# Side-chain changes in a minibinder against a GGDEF domain-containing protein

A protein surface that mixes hydrocarbon, hydroxyl groups, exposed backbone and charges of both signs poses a chemical problem. A binder gains by covering nonpolar atoms, but each polar group it takes out of water needs a new partner. The site studied here, on a GGDEF domain-containing protein from Bacillales, spread such a mixture over helices and loops. The binder was a helical minibinder of 65 residues.

Target sequence: MALSLARGGAEFPTPNRRLFHDRFKQAIKEAERYGRKMAVLYMDMDKFKSINDTLGHDVGDELLKQVAERVSGCLRESDLFARQGGDEFTILLAEIRDEQDAIEVAHRILSSLQEPWKIREHIFTTTSSLGVSFYPSDAITRRTLVKYADDALYDAKQSGKNNVKIYSQRLETISEKA

Starting binder sequence: NEEELEQILNKIILYIKPVIKYAKILRRLIKNGASEEEISIVRDALISAINSLIDLIRKYKEKLQ

Structure prediction before any mutation:
Amino acid sequence: MALSLARGGAEFPTPNRRLFHDRFKQAIKEAERYGRKMAVLYMDMDKFKSINDTLGHDVGDELLKQVAERVSGCLRESDLFARQGGDEFTILLAEIRDEQDAIEVAHRILSSLQEPWKIREHIFTTTSSLGVSFYPSDAITRRTLVKYADDALYDAKQSGKNNVKIYSQRLETISEKA
Amino acid sequence: NEEELEQILNKIILYIKPVIKYAKILRRLIKNGASEEEISIVRDALISAINSLIDLIRKYKEKLQ
Repeated sequence: MALSLARGGAEFPTPNRRLFHDRFKQAIKEAERYGRKMAVLYMDMDKFKSINDTLGHDVGDELLKQVAERVSGCLRESDLFARQGGDEFTILLAEIRDEQDAIEVAHRILSSLQEPWKIREHIFTTTSSLGVSFYPSDAITRRTLVKYADDALYDAKQSGKNNVKIYSQRLETISEKA
Repeated sequence: NEEELEQILNKIILYIKPVIKYAKILRRLIKNGASEEEISIVRDALISAINSLIDLIRKYKEKLQ
């Protein structure tokens, strides 16, 4: 039930955000109980406003639906996926073995969303940017995990977009540079 | 009560992990003369991790006494 809503994609603005929140809280309880590691990915589509302005909101709406389909194809049944609003999405990888697992998923999503889009009569390409935070190594609460993933997304967008940035790696780079 | 205590201890151990991580990073930045901006970012992360641990300990303090 919760997994089908998470995989349902772009049609869930406000109710799916609350449902995502509740499912996230449950996933944290399970991760604590079973000693699991998790990753939070925060994502947006590069140039989404330009696509809307140039090709129209109908194309933009269809793009978000197809984004949800492609992202869902990269995720497992236990993973959660929700639209936060506009072209922003949050993904919870509910069980990872290590941080490299999450990085591989993030790159699969990046690559999948970079493939050409065919929507109505339009064929175009675009890219996405992703930020990643890790439970429990970065934070142990939902709010902080999402905040840190969002901070990493901001860095991805400032670093040229079409990339993945990891919250903990940013902090490690600062430490090693000094 | 014994199982409940074990769960509390496991949570404390879990919440300490980011505190240790950010404390180590911050110590290294200060030793190496990093900028105030860089230090501020890690200091904020450390404070957030500490506040989470404090809230947890405060919640369960009576059960540990």

All structures and binding effects described here were computed, and none was measured. Each mutant was made from the parent sequence, meaning the best design up to that point, and its changes were kept only if it improved on that sequence. Residues belong to the binder unless marked as the target's.

## K to L at position 11, L to G at 29, A to E at 34, S to I at 52

In the starting design, K11 formed a salt bridge with target E32, and L29 rested against target I174 and S175. A34 only grazed target A178, as S52 did target I140.

The mutant was predicted to bind more weakly and could not be placed reliably on the target. Leucine cannot form a salt bridge, and glycine both removes packing surface and loosens a helix, so either change may have contributed.

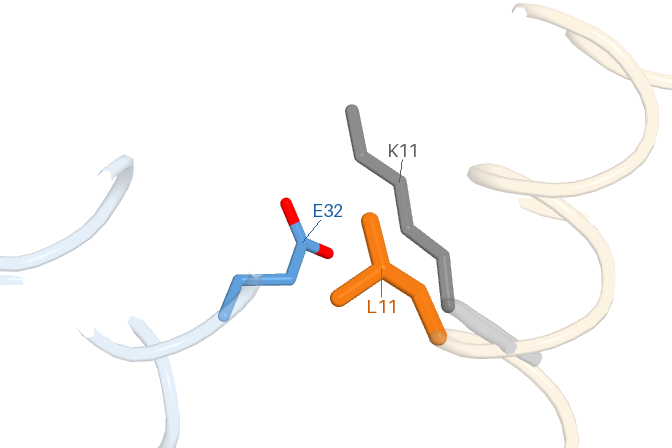
K to L at position 11 beside target E32, with the mutant overlaid on the parent pose and the old side chain gray, the new one orange and target residues blue. In every panel, a dashed line is a polar contact in that particular model; the discussion ignores those that don't recur across predictions.

## K to R at position 11, K to L at 21, A to M at 34, E to L at 38

K11 and K21 paired with the target acids E32 and D138, respectively. E38 lay against target I174, and A34 was at the fringe near target A178.

The modelled interface deteriorated, leaving no dependable binding geometry. Arginine preserved the charge at position 11, whereas leucine removed it at 21. That was a plausible cost, although it could not be separated from the other changes.

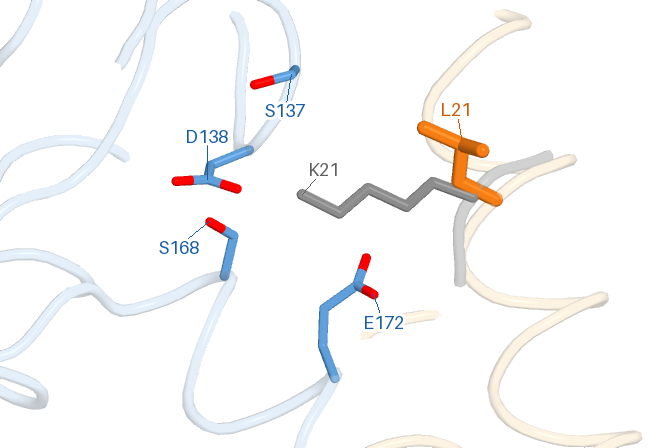
K to L at position 21, overlaid on the parent pose, with target S137, D138, S168 and E172.

## Y to L at position 15, R to Y at 28

Y15 packed against target I140, while R28 just reached target S175.

Predicted binding weakened, and the binder's placement became uncertain. Leucine may have been a poor substitute for the broad tyrosine ring, or a ring may have fitted badly at 28, but there were no trustworthy contacts to decide between them.

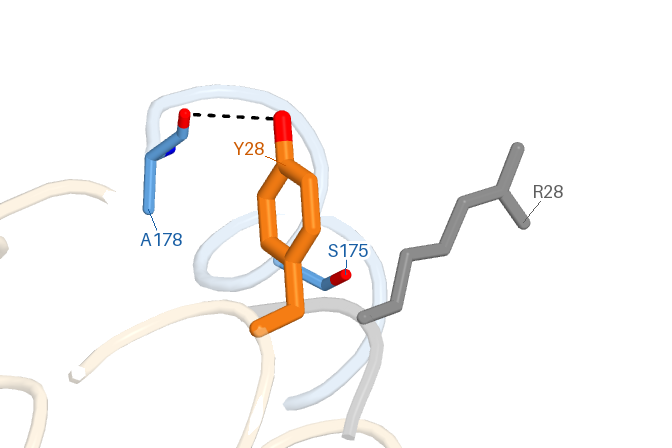
R to Y at position 28, with target S175 and A178.

## K to S at position 11, A to R at 45

These changes replaced the lysine paired with target E32 and a small alanine that lightly touched target Y148 and Y167.

This mutant was also predicted to bind more weakly, with no well-defined pose. Serine gave up the charge pair, and a long, charged arginine may have been hard to accommodate beside the target's rings.

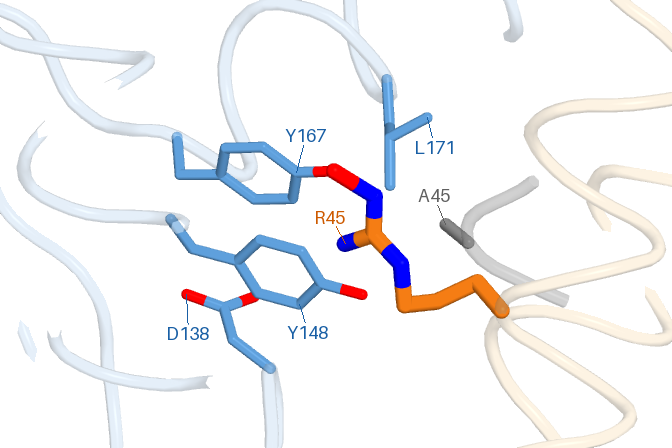
A to R at position 45, with target D138, Y148, Y167 and L171.

## K to R at position 11, Y to Q at 15, I to L at 25, R to K at 28

Along the first helix, K11 engaged target E32 and Y15 met target I140. I25 skimmed target L171 and S175, and R28 also brushed that serine.

The result was a poorer modelled interface whose contacts could not be assigned. Losing the ring at 15 was the least conservative change, but even similar side chains differ in shape and reach, so the cause remained open.

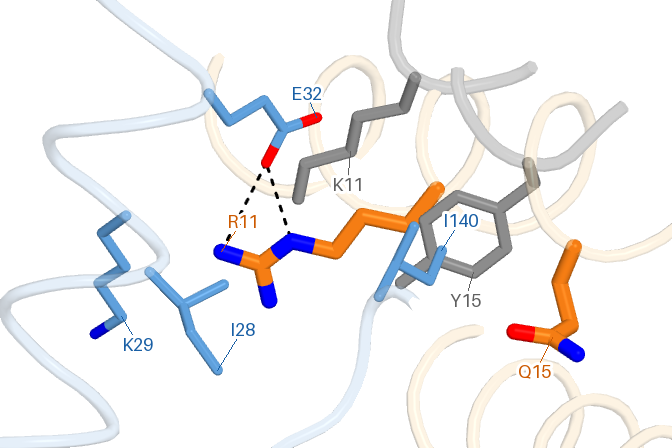
K to R at position 11 and Y to Q at 15, with target I28, K29, E32 and I140.

## Y to K at position 15, K to E at 21

Y15 covered target I140, and K21 offered a positive charge to target D138.

Weaker binding was predicted, again without a reliable pose, and the starting design remained the parent sequence. The charge reversal could have repelled target D138, while lysine probably made a poorer neighbour for the target's isoleucine.

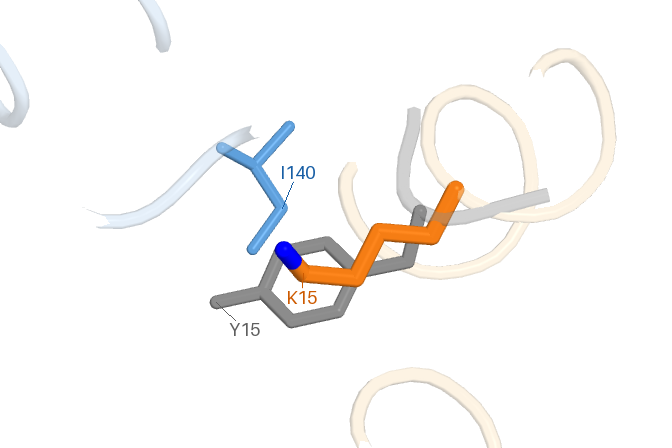
Y to K at position 15, overlaid on the parent pose, with target I140.

## P to F at position 18

P18 sat within the first helix, making only glancing contact with the target loop residues P136, S137 and D138.

The modelled interface improved, and F18 was carried forward. The ring packed against target S137 and the binder shifted. Y15 now hydrogen-bonded to the backbone of target P136 and A139, and I25 settled against target S175. The salt bridges of K11 and K21 were lost, as was the hydrogen bond from Y22 to the backbone of target D138.

Proline lacks the amide hydrogen that a regular helix uses, so the gain may have come from a better helix as well as from a larger contact surface.

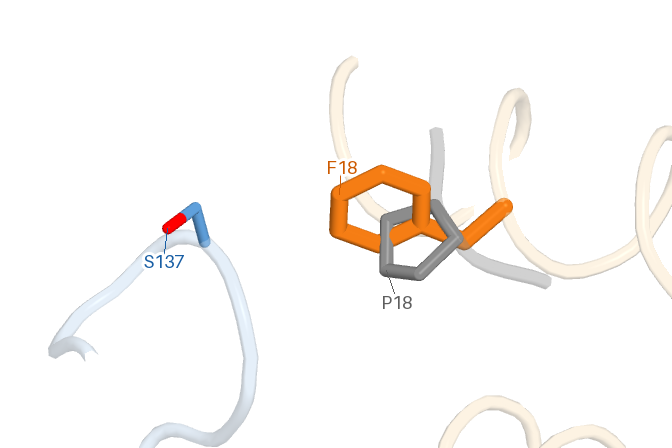
P to F at position 18 beside target S137, with the earlier binder overlaid on the new pose.

## Q to R at position 7, E to R at 38, D to S at 44, A to S at 45

In the new parent sequence, E38 contacted target I174 and A45 contacted target L171. Q7 brushed the target from E32 to G35, and D44 grazed target Y148.

Predicted binding fell sharply, and no credible pose emerged. Arginine at 38 may have been repelled by nearby target K177, and serine at 45 put a hydroxyl where a methyl had met leucine. Neither effect was isolated.

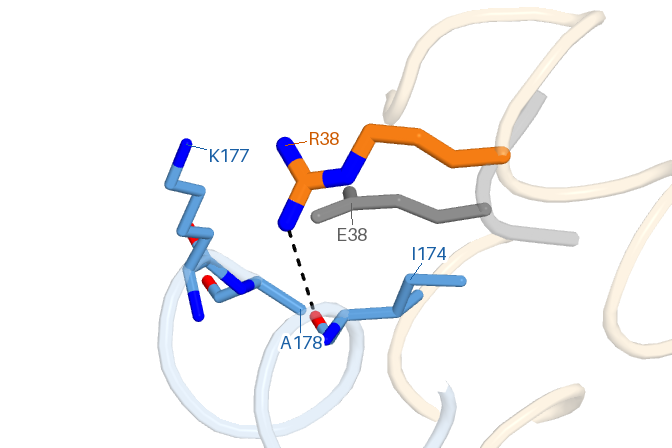
E to R at position 38, with target I174, K177 and A178.

## Y to I at position 15

At this stage Y15 both packed against target I140 and hydrogen-bonded to the backbone of target P136 and A139.

With this change alone, the mutant was predicted to bind far more weakly, and its position on the target was unresolved. An isoleucine side chain can pack but cannot hydrogen-bond, which suggested that this pose depended on the tyrosine's reach to the loop backbone.

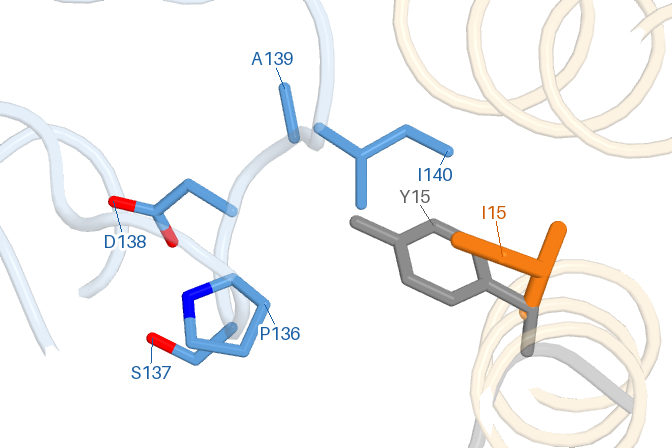
Y to I at position 15, with the target loop from P136 to I140.

## R to S at position 28, L to E at 56

R28 lay against target A178 and hydrogen-bonded to its backbone. L56, on the second helix, touched target I140.

The modelled interface deteriorated greatly, with no settled arrangement to inspect. Serine was probably too short to replace arginine's contacts, and glutamate brought charge to a nonpolar contact. The parent sequence still carried only the change at 18.

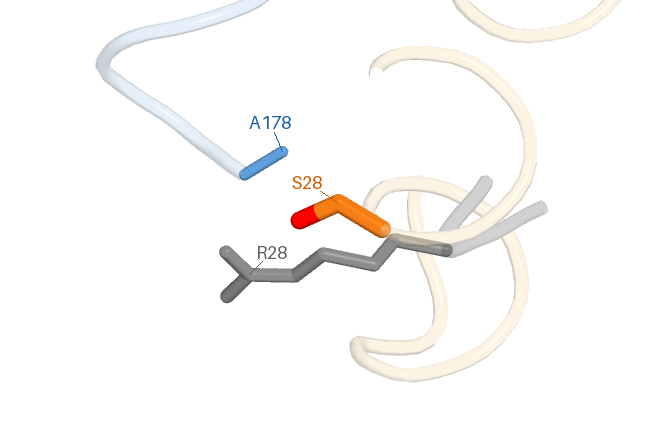
R to S at position 28, with target A178.

## I to F at position 41, S to D at 52

On the second helix, I41 leaned against target R170 and I174, and S52 against target I140.

Much tighter binding was predicted, and both changes were kept. F41 spread across target Y167, R170, L171 and I174, while D52 hydrogen-bonded to target T141 and T144. The binder moved again: K11 regained target E32 and reached target I140, and A45 left target L171. Y15 exchanged its earlier hydrogen bonds for bonding to the backbone of target I140.

A broad ring suits a largely nonpolar helix face, and a carboxylate readily accepts hydrogen bonds from threonines. Either change, or both, could have driven the gain.

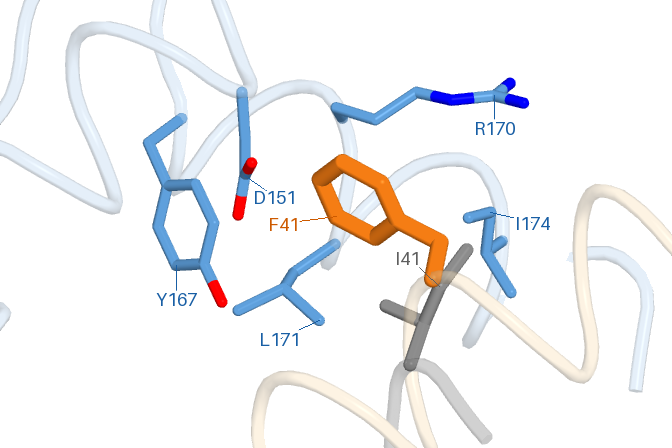
I to F at position 41, with target D151, Y167, R170, L171 and I174.

## F to Y at position 18, E to A at 38

F18 now rested on target S137 and D138. E38 packed against target I174 and formed a salt bridge with target K177.

This pair made the modelled interface much worse. Y18 gained a hydrogen bond to the backbone of target S137, but A38 lost the salt bridge and scarcely reached target I174. The pose shifted, K11 left target E32 for target Y135, and Y15 returned to its former backbone partners. The new hydrogen bonds apparently did not repay the lost packing and charge pairing.

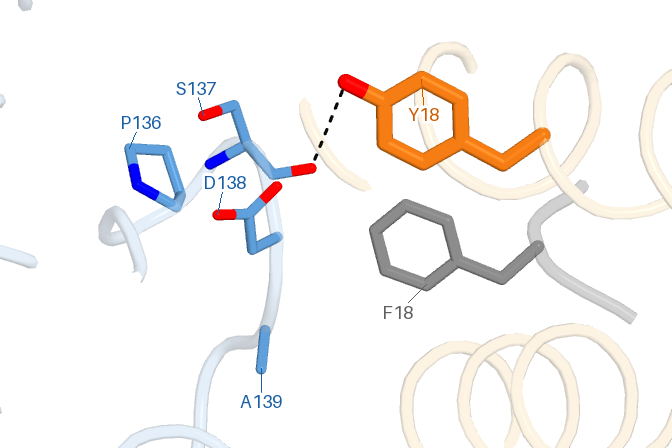
F to Y at position 18, with target P136, S137, D138 and A139.

## E to D at position 38, S to T at 48

E38 contacted target I174 and K177, while S48 packed only against target Y148.

The mutant was predicted to bind more tightly and became the parent sequence. D38 preserved both the packing and the salt bridge, and T48 touched target T144, K147 and Y148. Threonine's extra methyl group may have filled space along that target helix.

The gain came despite apparent costs. D44 approached the like charge of target D151, and hydrogen bonds were lost between D52 and target T141 and between the A45 backbone and target Y148.

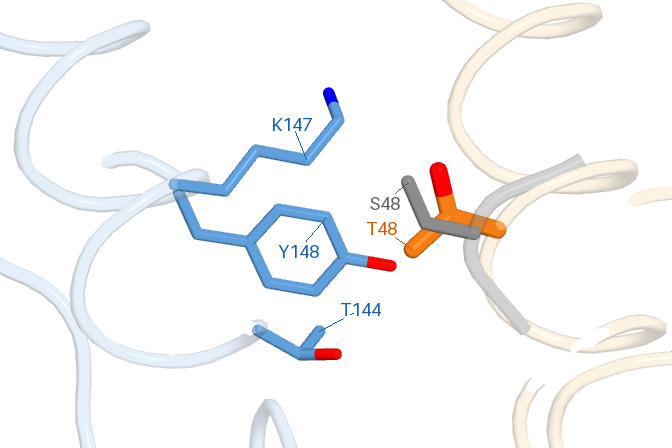
S to T at position 48, with target T144, K147 and Y148.

## L to T at position 14, Y to I at 15, I to M at 25, R to K at 28

L14 grazed target P136 and I140, while Y15 packed against that isoleucine and bonded to its backbone. I25 touched target S175, and R28 hydrogen-bonded to that serine while resting on target A178.

Together these changes improved the modelled interface, and all were carried forward. T14 and I15 both met target I140, M25 stretched over target L171, I174 and S175, and K28 stayed against target A178. Elsewhere, F18 reached target A139, D52 regained its hydrogen bond to target T141, and D55 paired with target R143.

Flexible methionine plausibly covered the target helix better, though its contribution was not isolated. Isoleucine at 15 had been very costly earlier. It may have been tolerated now because the pose had moved and the second helix provided more support.

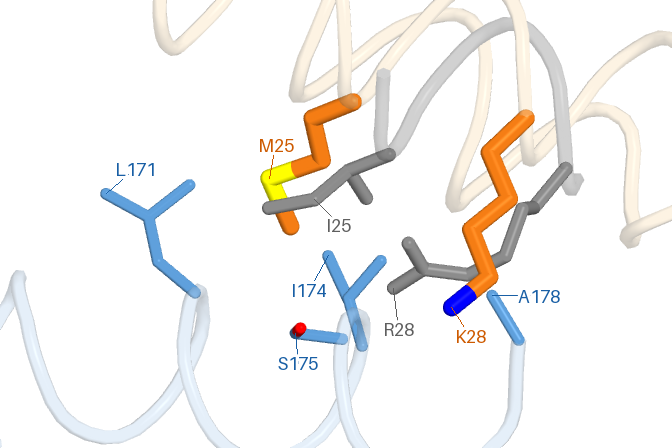
I to M at position 25 and R to K at 28, with target L171, I174, S175 and A178.

## D to P at position 52

D52 sat against target T141 and hydrogen-bonded to it and to target T144.

A large loss of predicted affinity followed. P52 hardly touched either threonine, and the salt bridge from D55 to target R143 disappeared. Proline removed the carboxylate and may also have distorted the helix, so the loss could not be attributed to hydrogen bonds alone.

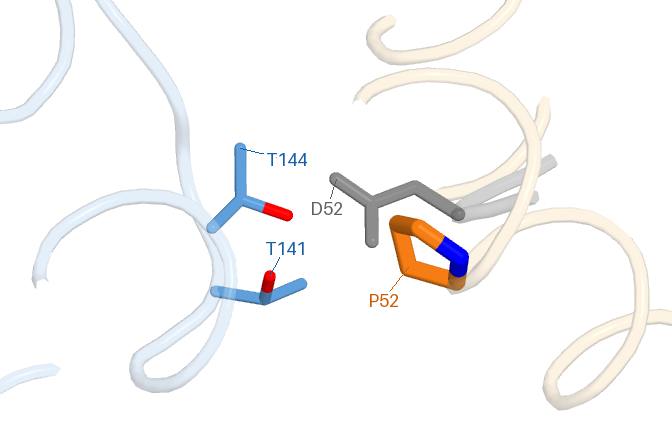
D to P at position 52, with target T141 and T144.

## I to S at position 15, Y to F at 22

I15 lay against target I140, and Y22 against target L171.

Predicted binding was essentially unchanged, so the parent sequence stood. F22 kept the packing, suggesting that the tyrosine hydroxyl was dispensable. S15 made no lasting target contact, so position 15 seemed to matter less than it once had.

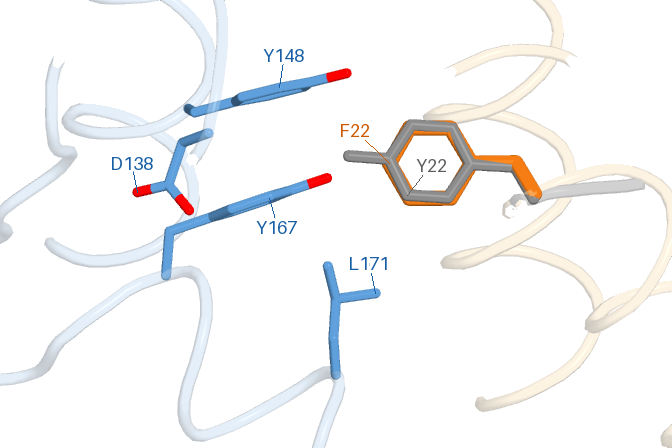
Y to F at position 22, with target D138, Y148, Y167 and L171.

## I to E at position 15

This change put an acid in place of the isoleucine touching target I140.

The mutant was predicted to bind about as well as the parent sequence and was not kept. E15 only brushed target I140, perhaps leaving its charge in water. As a single change, it supported the inference that packing from position 15 now contributed little.

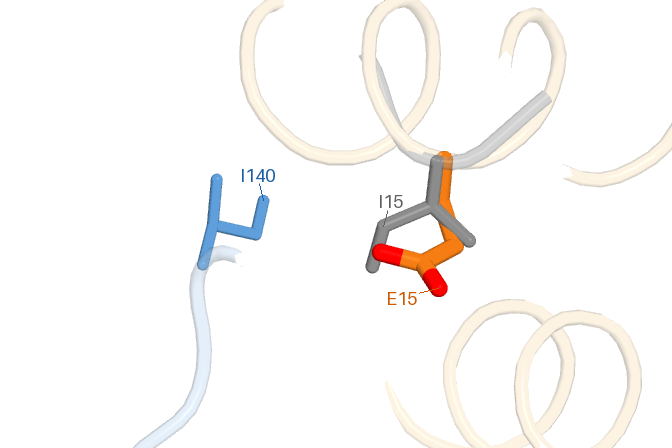
I to E at position 15, with target I140.

## M to P at position 25, K to R at 28

M25 covered target L171, I174 and S175, and K28 met target A178.

The modelled interface deteriorated markedly. P25 retained only target S175, while R28 still touched target A178. F18 left target S137 and A139 and met target L171, D52 lost its bond to target T141, and Q7 and K11 gained packing against target E32. Since earlier parent sequences had carried arginine at 28, proline was the likelier cause, through lost coverage and a disturbed helix.

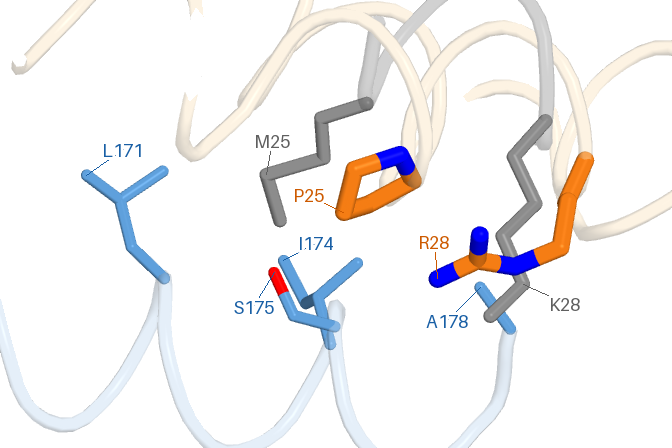
M to P at position 25 and K to R at 28, with target L171, I174, S175 and A178.

## The resulting design

The best design differed from the start by T14, I15, F18, M25, K28, D38, F41, T48 and D52. It was predicted to bind far more tightly than the starting binder, and its interface was modelled with confidence.

Final binder sequence: NEEELEQILNKIITIIKFVIKYAKMLRKLIKNGASEEDISFVRDALITAINDLIDLIRKYKEKLQ

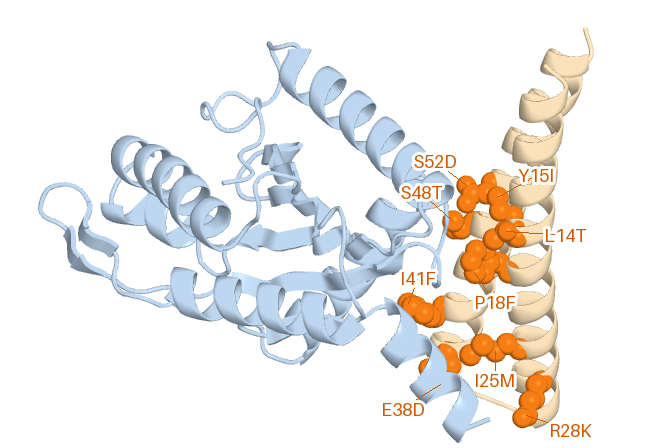
The whole final complex, with the target pale blue, the binder pale orange and side chains that differ from the start as orange spheres.

## What this target wants from a binder

The predictions favored broad nonpolar coverage of the target helix bearing Y167, L171 and I174. Phenylalanine at 41 and methionine at 25 supplied it, supported by an aromatic ring at 22 and by L29 and V42. Phenylalanine at 18, against the target loop from S137 to A139, was the only improvement demonstrated by a single change.

Around that core, the favored designs matched polar groups. They placed an acid at 38 beside target K177, aspartate at 52 beside target T141 and T144, and threonine at 48 against target Y148. K11, E37, D44 and D55 formed salt bridges with target E32, R170, K147 and R143, respectively. Position 15 depended on context: replacing its tyrosine was costly when it bonded to the backbone of target P136 and A139, yet isoleucine, serine and glutamate later fared alike.

The predictions disfavored proline at the helical positions 18, 25 and 52. Mutants that removed the acid at 38 or replaced K11 also consistently fared worse, although each carried other changes. Overall, the models favored unbroken helices with large nonpolar side chains at the centre of the interface and complementary polar groups around them.